# Mutating a nanobody against an FAD-dependent oxidoreductase

The target is an FAD-dependent pyridine nucleotide-disulfide oxidoreductase from Streptosporangiaceae.

Target sequence, possibly one domain of the protein: MAVVERDDVRRLLESPAPDATLVLVEGRCEVVPGDAADGLVIASRRDLEDEVGGEDLDDGQLGRLADRLDSVVRDLGA

Starting nanobody, numbered sequentially along the chain: EVQLVESGGGVVQPGRSLRLSCAASGFSIRVYIMHWVRQAPGKGLEWIGNIETDGDTNYNPSLKSLVTISRDDSTNTLYLQMNSLRAEDTAIYYCARESMLTGILDYWGKGTLVTVSS

This is the structural model for those sequences.
């Protein structure tokens, strides 16, 4: 079961804060401001900006991002 | 602005070891699959290996016993350790970042030259 899903990525990319951060808290992904990161940091919106450029990613592209970020969670999950 | 800067190259004697560094800026190195690639004079690109976002490393089978890739997330730096260097290891060594969307190596450093010579 993937921890990072397309909707999590969408929420991160749609955040108005450029330092918005996807974090793992009690087994769930949350999007928080960068200075409020309270848990295991997965990735910031800034980390993805040059990949995405704009905001019109299709479901396949969101899925690929989610899969890659889910791999980051596996490294953190110990 | 995404930027990769390799360093640590130079002239070394055969049999010696050398560690190369790749300083990344504009992104967190932990989030991307990172690669080392080299190009010997007059030759094509030769893939050395990568480090995946989960920390797993993969190596070119012909180089596996001679190289180690690691990273330091706190300094945002990728490393290539090379042992038992030989003349055929003379090359420009590049670090490169793999796109999450395409899998293509989309950002490269300018390279650092390693010359193995007695």
């Amino acid at each position: 079961m993937a921890v990072v899903e397309r909707d999590d990525v969408r929420r991160l990319l749609e955040s108005p804060a450029p330092d918005a951060t996807l974090v793992l808290v009690e087994g769930r992904c949350e999007v928080v401001p960068g200075d409020a990161a309270d848990g295991l940091v997965i990735a910031s919106r800034r980390d993805l900006e040059d990949e995405v450029g704009g905001e019109d990613l299709d479901d396949g592209q969101l899925g690929r991002l989610a899969d890659r970020l889910d791999s980051v969670v596996r490294d953190l999950g110990a | 602005e995404v930027q990769l800067v390799e360093s640590g190259g130079g002239v070394v004697q055969p049999g010696r070891s050398l560690r190369l560094s790749c300083a990344a800026s504009g992104f967190s190195i932990r989030v991307y699959i990172m690669h080392w690639v080299r190009q010997a004079p007059g030759k094509g690109l030769e893939w050395i290996g990568n480090i995946e976002t989960d920390g797993d490393t993969n190596y070119n089978p012909s180089l596996k016993s001679l190289v180690t890739i690691s990273r330091d997330d706190s300094t945002n730096t990728l490393y290539l350790q090379m042992n038992s260097l030989r003349a055929e290891d003379t090359a420009i060594y590049y670090c490169a970042r793999e796109s999450m969307l395409t899998g293509i190596l989309d950002y490269w450093g300018k390279g650092t030259l390693v010359t193995v010579s007695s």

Every structure and binding outcome here is predicted, and none is measured.

1. Any binding penalty from p.Tyr32His/p.Glu98Trp/p.Tyr107Lys? The binder's Tyr32 touches target Asp47 and Glu51, its Glu98 forms a salt bridge with Arg68, and its Tyr107 grazes Asp50. Yes, a large predicted penalty, and the variant cannot be placed reliably on the target. The lost salt bridge may contribute, but the three mutations cannot be judged separately.

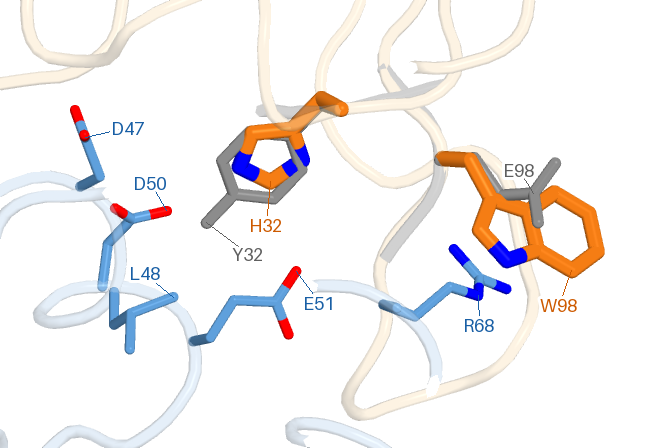
Overlaid on the earlier pose, p.Tyr32His/p.Glu98Trp appears with old side chains gray, new ones orange, and target residues including Asp47, Glu51 and Arg68 blue. Only one of the repeated predictions is pictured each time, with dashes for its possible hydrogen bonds; some don't hold up in repeat predictions, and the text doesn't count them.

2. Does p.Leu101Tyr outperform the running best, still the starting design? In CDR3, Leu101 rests against target Glu51, Gln61 and Leu65. No, it is predicted to underperform badly. No dependable pose emerges, so perhaps the larger ring does not fit this arrangement of the interface.

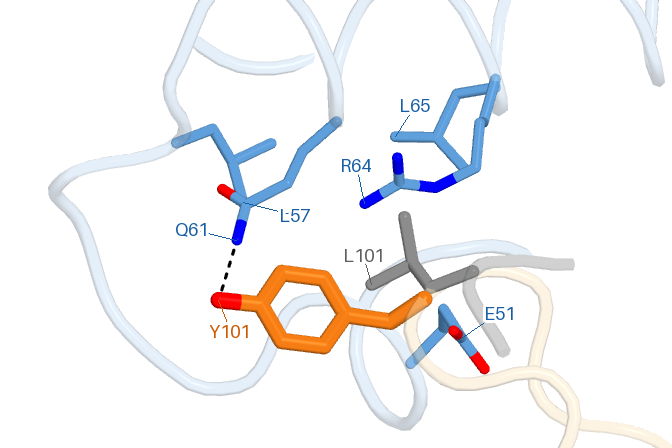
The p.Leu101Tyr mutation beside target Glu51, Gln61, Arg64 and Leu65.

3. What is the binding outcome of p.Ser99Asn/p.Gly103Leu? In CDR3, Ser99 hydrogen-bonds to target Glu51, while Gly103 just brushes target Arg68. Predicted binding is greatly impaired, with no convincing pose. Both side chains grow and may crowd the loop, though neither is tested alone.

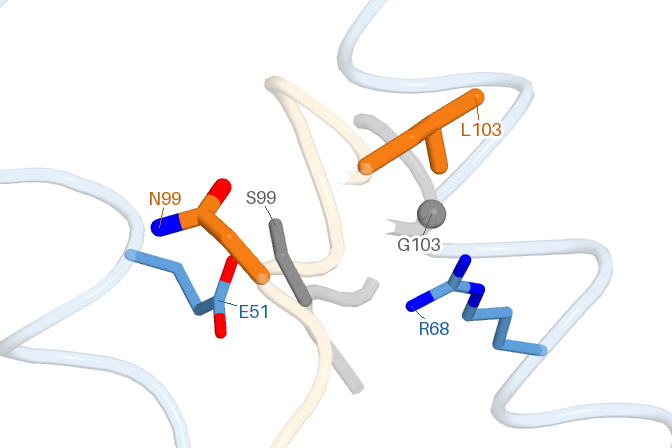
The p.Ser99Asn/p.Gly103Leu pair near target Glu51 and Arg68.

4. Does p.Tyr32Arg/p.Ser99Asn/p.Leu101Tyr make the binder stick better? All three old residues touch target Glu51, and Tyr32 in CDR1 also hydrogen-bonds to the backbone of target Asp47. Yes, predicted binding improves, and this becomes the running best. The pose shifts: Arg32 forms salt bridges with target Asp47 and Glu51 and bonds to the Ile42 backbone, Asn99 bonds to the Glu51 backbone, and Tyr101 lies against Val52. The binder also gains contacts with target Asp75 and Leu76, while its Val2 and Ser28 lose theirs. Two of these mutations appear in earlier losing variants, which suggests that they depend on their company, plausibly an arginine suited to this acidic patch.

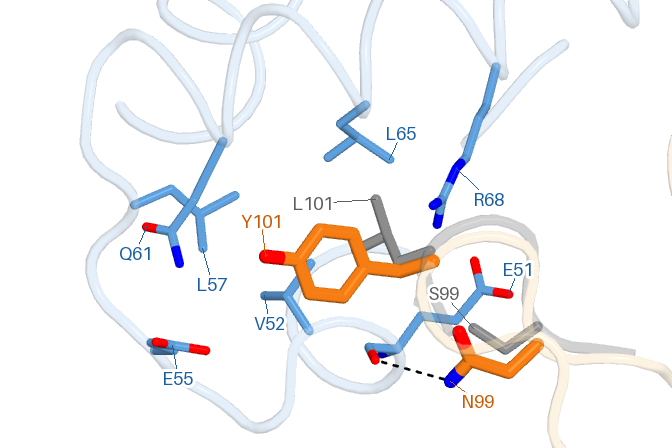
The p.Ser99Asn/p.Leu101Tyr pair near target Glu51, Val52 and Arg68, with the old binder laid onto the new pose.

5. Does p.Thr53Ser hurt or help? Thr53 in CDR2 leans on target Val72 and hydrogen-bonds to Asp75. It hurts predicted binding severely. Serine keeps the hydrogen bond but loses Val72, suggesting that threonine's methyl group supplies valuable nonpolar contact.

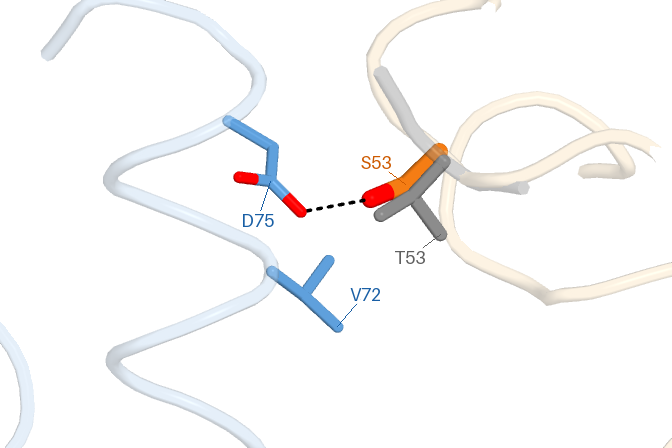
The p.Thr53Ser mutation beside target Val72 and Asp75.

6. What does p.Asp54Ser do to binding? Asp54 in CDR2 sits against target Asp75, putting two negative charges together. It improves predicted binding and is carried forward. Serine still touches Asp75, presumably without the repulsion, although binder Val31 loses contact with target Leu76.

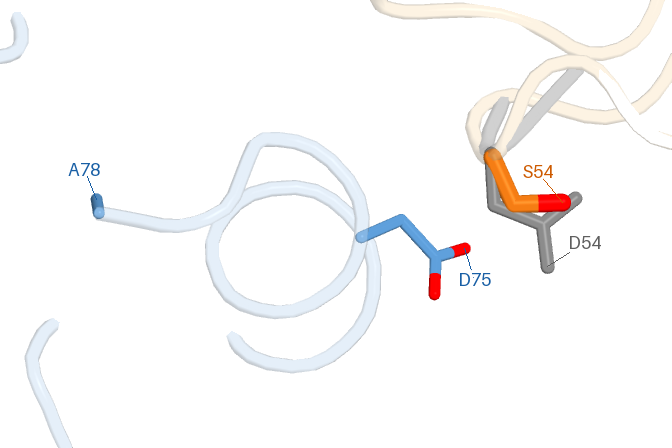
The p.Asp54Ser mutation near target Asp75 and Ala78.

7. Is there a penalty for p.Met100His? Met100 in CDR3 nestles against target Arg68 and Leu69, with Leu65 alongside. Yes, the predicted penalty is large. Histidine touches Glu51 and Leu69 but loses Leu65 and Arg68, and binder Arg32 loses its bond to target Ile42. A rigid polar ring probably fills this largely greasy site less well than flexible methionine.

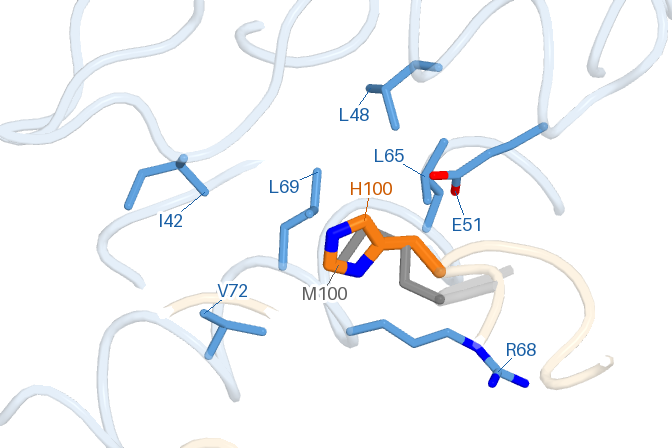
The p.Met100His mutation among target Glu51, Leu65, Arg68 and Leu69.

8. Is it fair to say that p.Arg97Lys beats the running best? Arg97 in CDR3 forms salt bridges with both Asp47 and Glu51 of the target. No, it is predicted to fall far short. Lysine keeps only the Glu51 bridge, so spanning both acids seems to require arginine's broad guanidinium group.

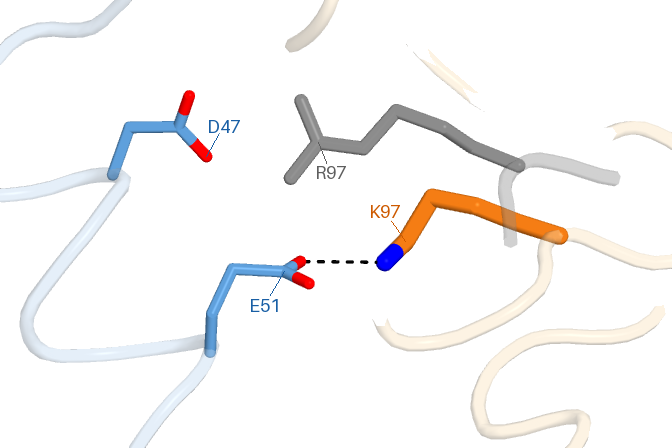
The p.Arg97Lys mutation beside target Asp47 and Glu51.

9. How does binding fare with p.Ile104Glu/p.Asp106Gly? In CDR3, Ile104 has no persistent target contact, and Asp106 lies near the like-charged target Glu51. Modelled binding improves, and both mutations join the running best. Neither new residue makes a steady contact. Relief of charge repulsion is a plausible reason, but this step does not isolate it.

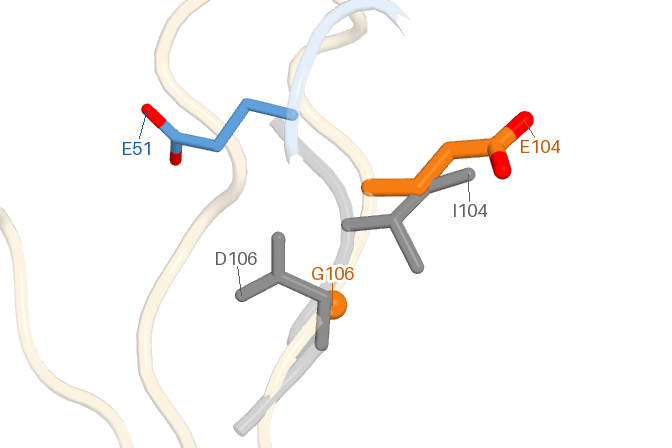
The p.Ile104Glu/p.Asp106Gly pair with target Glu51.

10. Would p.Asn99Arg/p.Tyr101Leu/p.Gly106Ser tighten the binder's hold? Asn99 bonds to the backbone of target Glu51, Tyr101 now touches target Val52, Leu57 and Gln61, and Gly106 has no regular partner. No, predicted binding is much worse. Arg99 preserves the Glu51 contacts and Ser106 adds none, while Leu101 switches to target Arg64 and Leu65. Binder Arg32 also loses its Glu51 salt bridge, so several changes could share the blame.

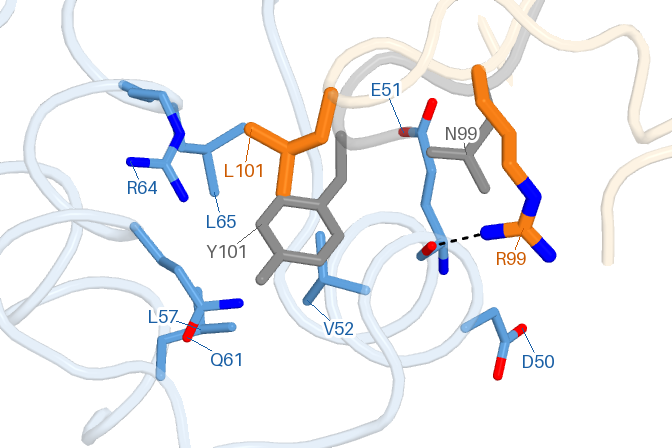
The p.Asn99Arg/p.Tyr101Leu pair among target Glu51, Val52, Leu57, Arg64 and Leu65.

11. Is p.Tyr101Ile a help or a hindrance? Tyr101 covers target Val52 and Leu57 and hydrogen-bonds to Gln61. It is a major hindrance to predicted binding. Isoleucine contacts Glu51, Val52 and Leu65 but misses Leu57 and Gln61. The shifted pose appears to reward tyrosine's reach and its hydroxyl.

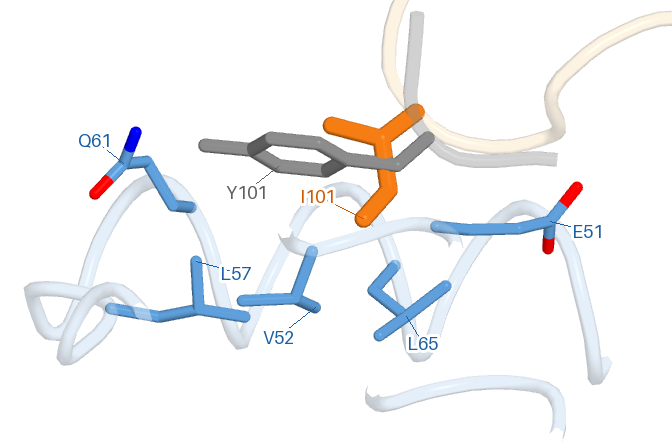
The p.Tyr101Ile mutation near target Val52, Leu57, Gln61 and Leu65.

12. What about p.Phe27Tyr? Phe27 in CDR1 makes only glancing contact with target Asp47. The mutation improves computed binding and is kept. Tyrosine's contact is just as marginal, and binder Ser54 loses a backbone hydrogen bond to target Asp75, so the contacts do not explain the gain.

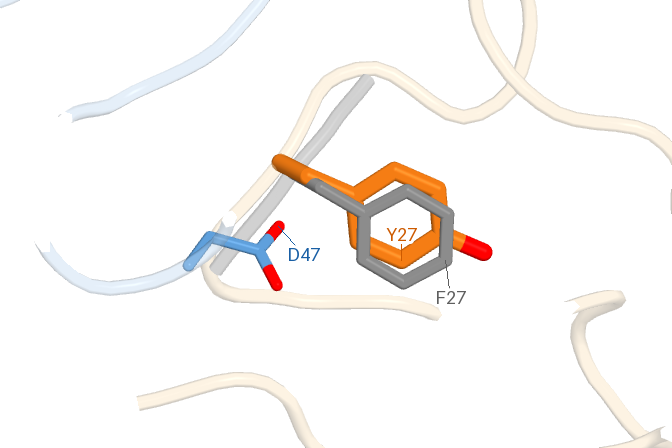
The p.Phe27Tyr mutation with target Asp47.

13. Does p.Arg32Tyr carry a binding cost? Arg32 bonds to the backbone of target Ile42 and pairs with Glu51. Yes, a heavy predicted cost, leaving no reliable pose. Tyrosine serves in the starting design, but the remodelled interface seems to depend on a long, positively charged side chain here.

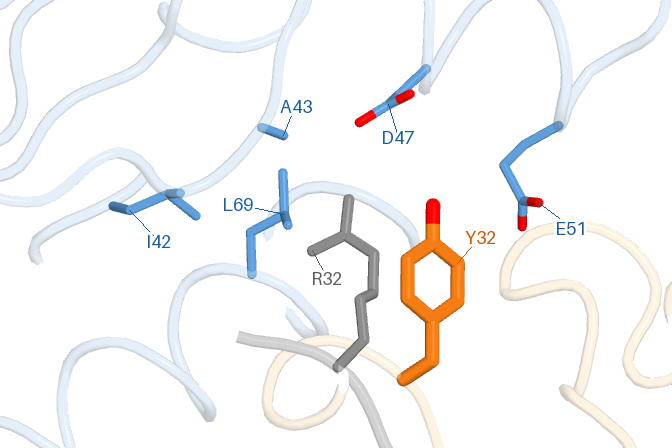
The p.Arg32Tyr mutation beside target Ile42, Asp47 and Glu51.

14. Does p.Tyr27Phe/p.Ser54Phe outdo the running best? Tyr27 skims target Asp47, and Ser54 rests on target Asp75. No, it is predicted to do far worse. Phe27 brushes target Val41 and Ile42, and Phe54 stays against Asp75, but binder Thr53 and Tyr107 lose their hydrogen bonds to Asp75 and Asp47. Undoing step 12 probably costs something, and bulk at position 54 may add to it.

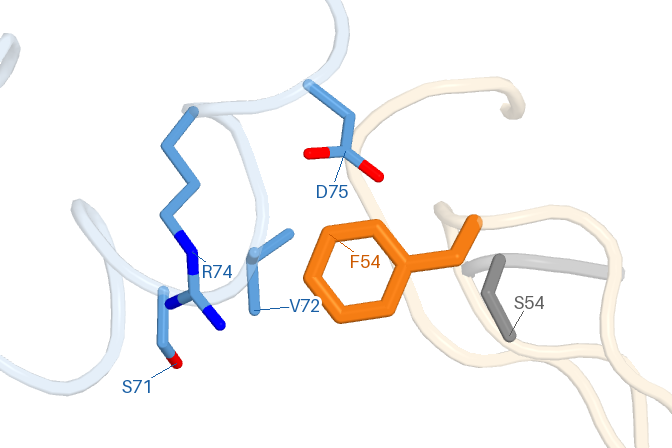
The p.Ser54Phe mutation near target Ser71, Val72, Arg74 and Asp75.

15. How would you describe binding after p.Val31Asp? Val31 in CDR1 sits among target Leu40, Ile42 and Val72. It is sharply impaired in the prediction, and no trustworthy pose remains. Burying a carboxylate in this hydrophobic patch would likely strip away its water without offering a compensating charge.

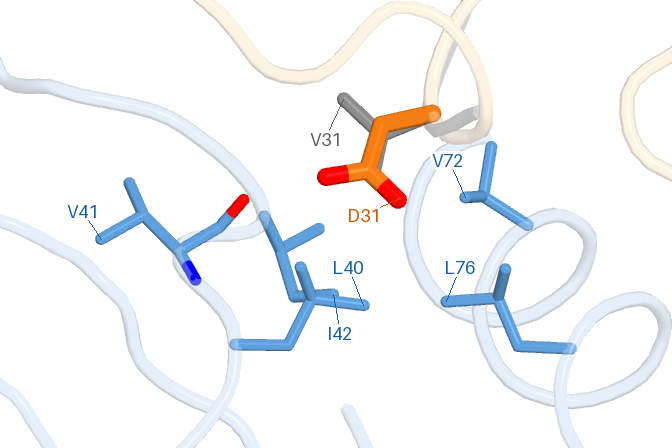
The p.Val31Asp mutation laid onto the earlier pose, near target Leu40, Ile42 and Val72.

16. Does the binder grip better with p.Asn99Glu/p.Met100Glu? Both old residues hydrogen-bond to target Glu51, and Met100 also lies against Arg68 and Leu69. No, predicted binding is far worse, with no well-defined pose. Two new acids near Glu51 probably invite repulsion, and methionine's nonpolar surface is lost too. Their separate costs are unknown.

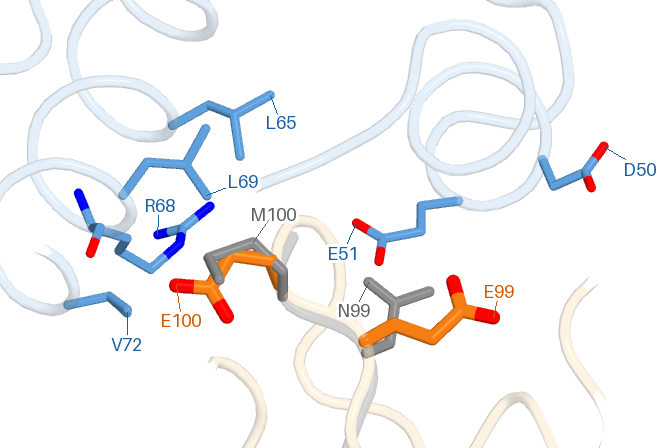
The p.Asn99Glu/p.Met100Glu pair among target Asp50, Glu51, Arg68 and Leu69.

17. Will p.Arg32Lys help or hurt? Arg32 engages both the Glu51 side chain and the Ile42 backbone of the target. It hurts predicted binding, though less than tyrosine does. Lysine retains the salt bridge but drops the backbone bond, and binder Val31 slips off target Leu40 and Ile42. Charge appears to do part of the job, with arginine's extra hydrogen bonding helping to seat the loop.

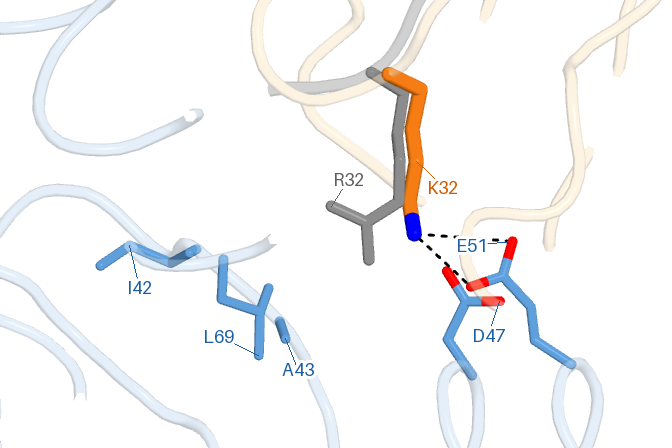
The p.Arg32Lys mutation beside target Ile42, Asp47 and Glu51.

18. In brief, how does p.Ser28Trp/p.Tyr101Val affect binding? Ser28 in CDR1 scarcely reaches target Leu40, while Tyr101 lies on target Val52 and Leu57 and hydrogen-bonds to Glu55 and Gln61. It strongly impairs modelled binding. Trp28 settles against target Leu40 and Leu76, but Val101 touches only Glu51 and Val52. Step 11 makes the lost tyrosine a likely cause, though tryptophan may contribute, since binder Arg30 and Val31 both lose Leu40.

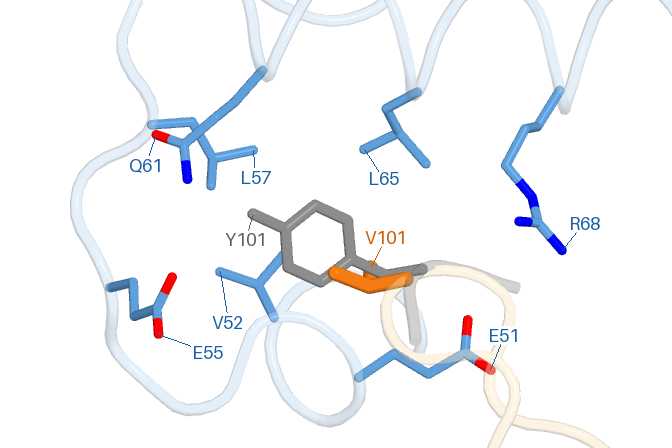
The p.Tyr101Val mutation among target Val52, Glu55, Leu57 and Gln61.

19. Any penalty from p.Arg30Lys/p.Arg32Gly? In CDR1, Arg30 lies along target Leu40 and Leu76, and Arg32 holds target Ile42 and Glu51. Yes, a large predicted one, and the binder's placement becomes uncertain. Removing the Arg32 side chain could be enough, given steps 13 and 17, so the effect of Lys30 stays unresolved.

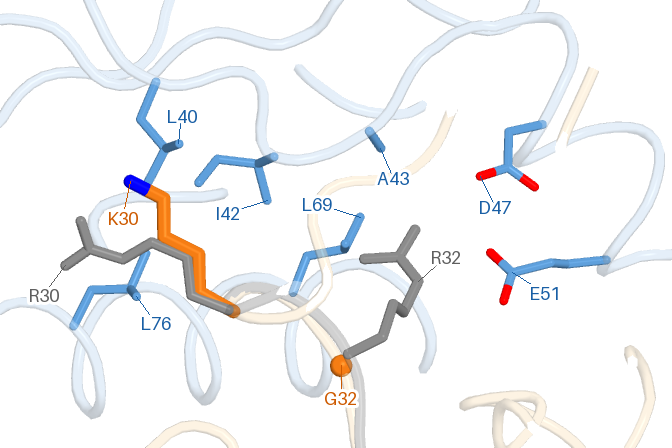
The p.Arg30Lys/p.Arg32Gly pair laid onto the earlier pose, near target Leu40, Ile42, Glu51 and Leu76.

The best design overall comes from step 12 and carries p.Phe27Tyr/p.Tyr32Arg/p.Asp54Ser/p.Ser99Asn/p.Leu101Tyr/p.Ile104Glu/p.Asp106Gly. It is predicted to bind far better than the starting nanobody, and its interface is modelled with confidence.

Final sequence: EVQLVESGGGVVQPGRSLRLSCAASGYSIRVRIMHWVRQAPGKGLEWIGNIETSGDTNYNPSLKSLVTISRDDSTNTLYLQMNSLRAEDTAIYYCARENMYTGELGYWGKGTLVTVSS

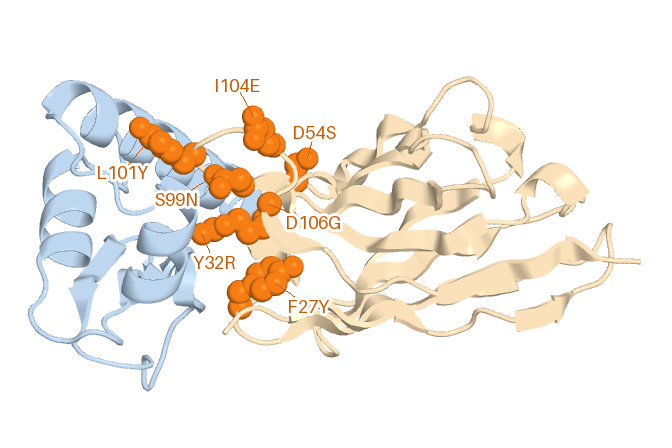
The whole final complex, with the target pale blue, the binder pale orange and side chains that differ from the start as orange spheres.

So what does this target want from a binder? At its acidic Asp47 and Glu51, the predictions favor arginines at binder positions 32 and 97, each holding two partners where lysine holds one. Binder Asn99 and Tyr107 add hydrogen bonds to the same patch, though neither is tested alone.

On the target's nonpolar surfaces, the predictions favor binder Val31 against Leu40, Ile42 and Val72, with Arg30 lying alongside, and a flexible Met100 against Leu69. Two binder positions combine packing with hydrogen bonding: Thr53 at target Val72 and Asp75, and Tyr101 at target Val52, Leu57, Glu55 and Gln61. That tyrosine is favored only in the shifted pose, together with Arg32 and Asn99. A small, neutral Ser54 suits the spot beside target Asp75, and Tyr27 is preferred for reasons the contacts do not reveal.

The predictions argue against placing acids near target Glu51 or Asp75, or on the hydrophobic patch around Ile42. They also warn against assuming that a conservative swap is harmless: threonine to serine and arginine to lysine each preserve one interaction here while giving up another.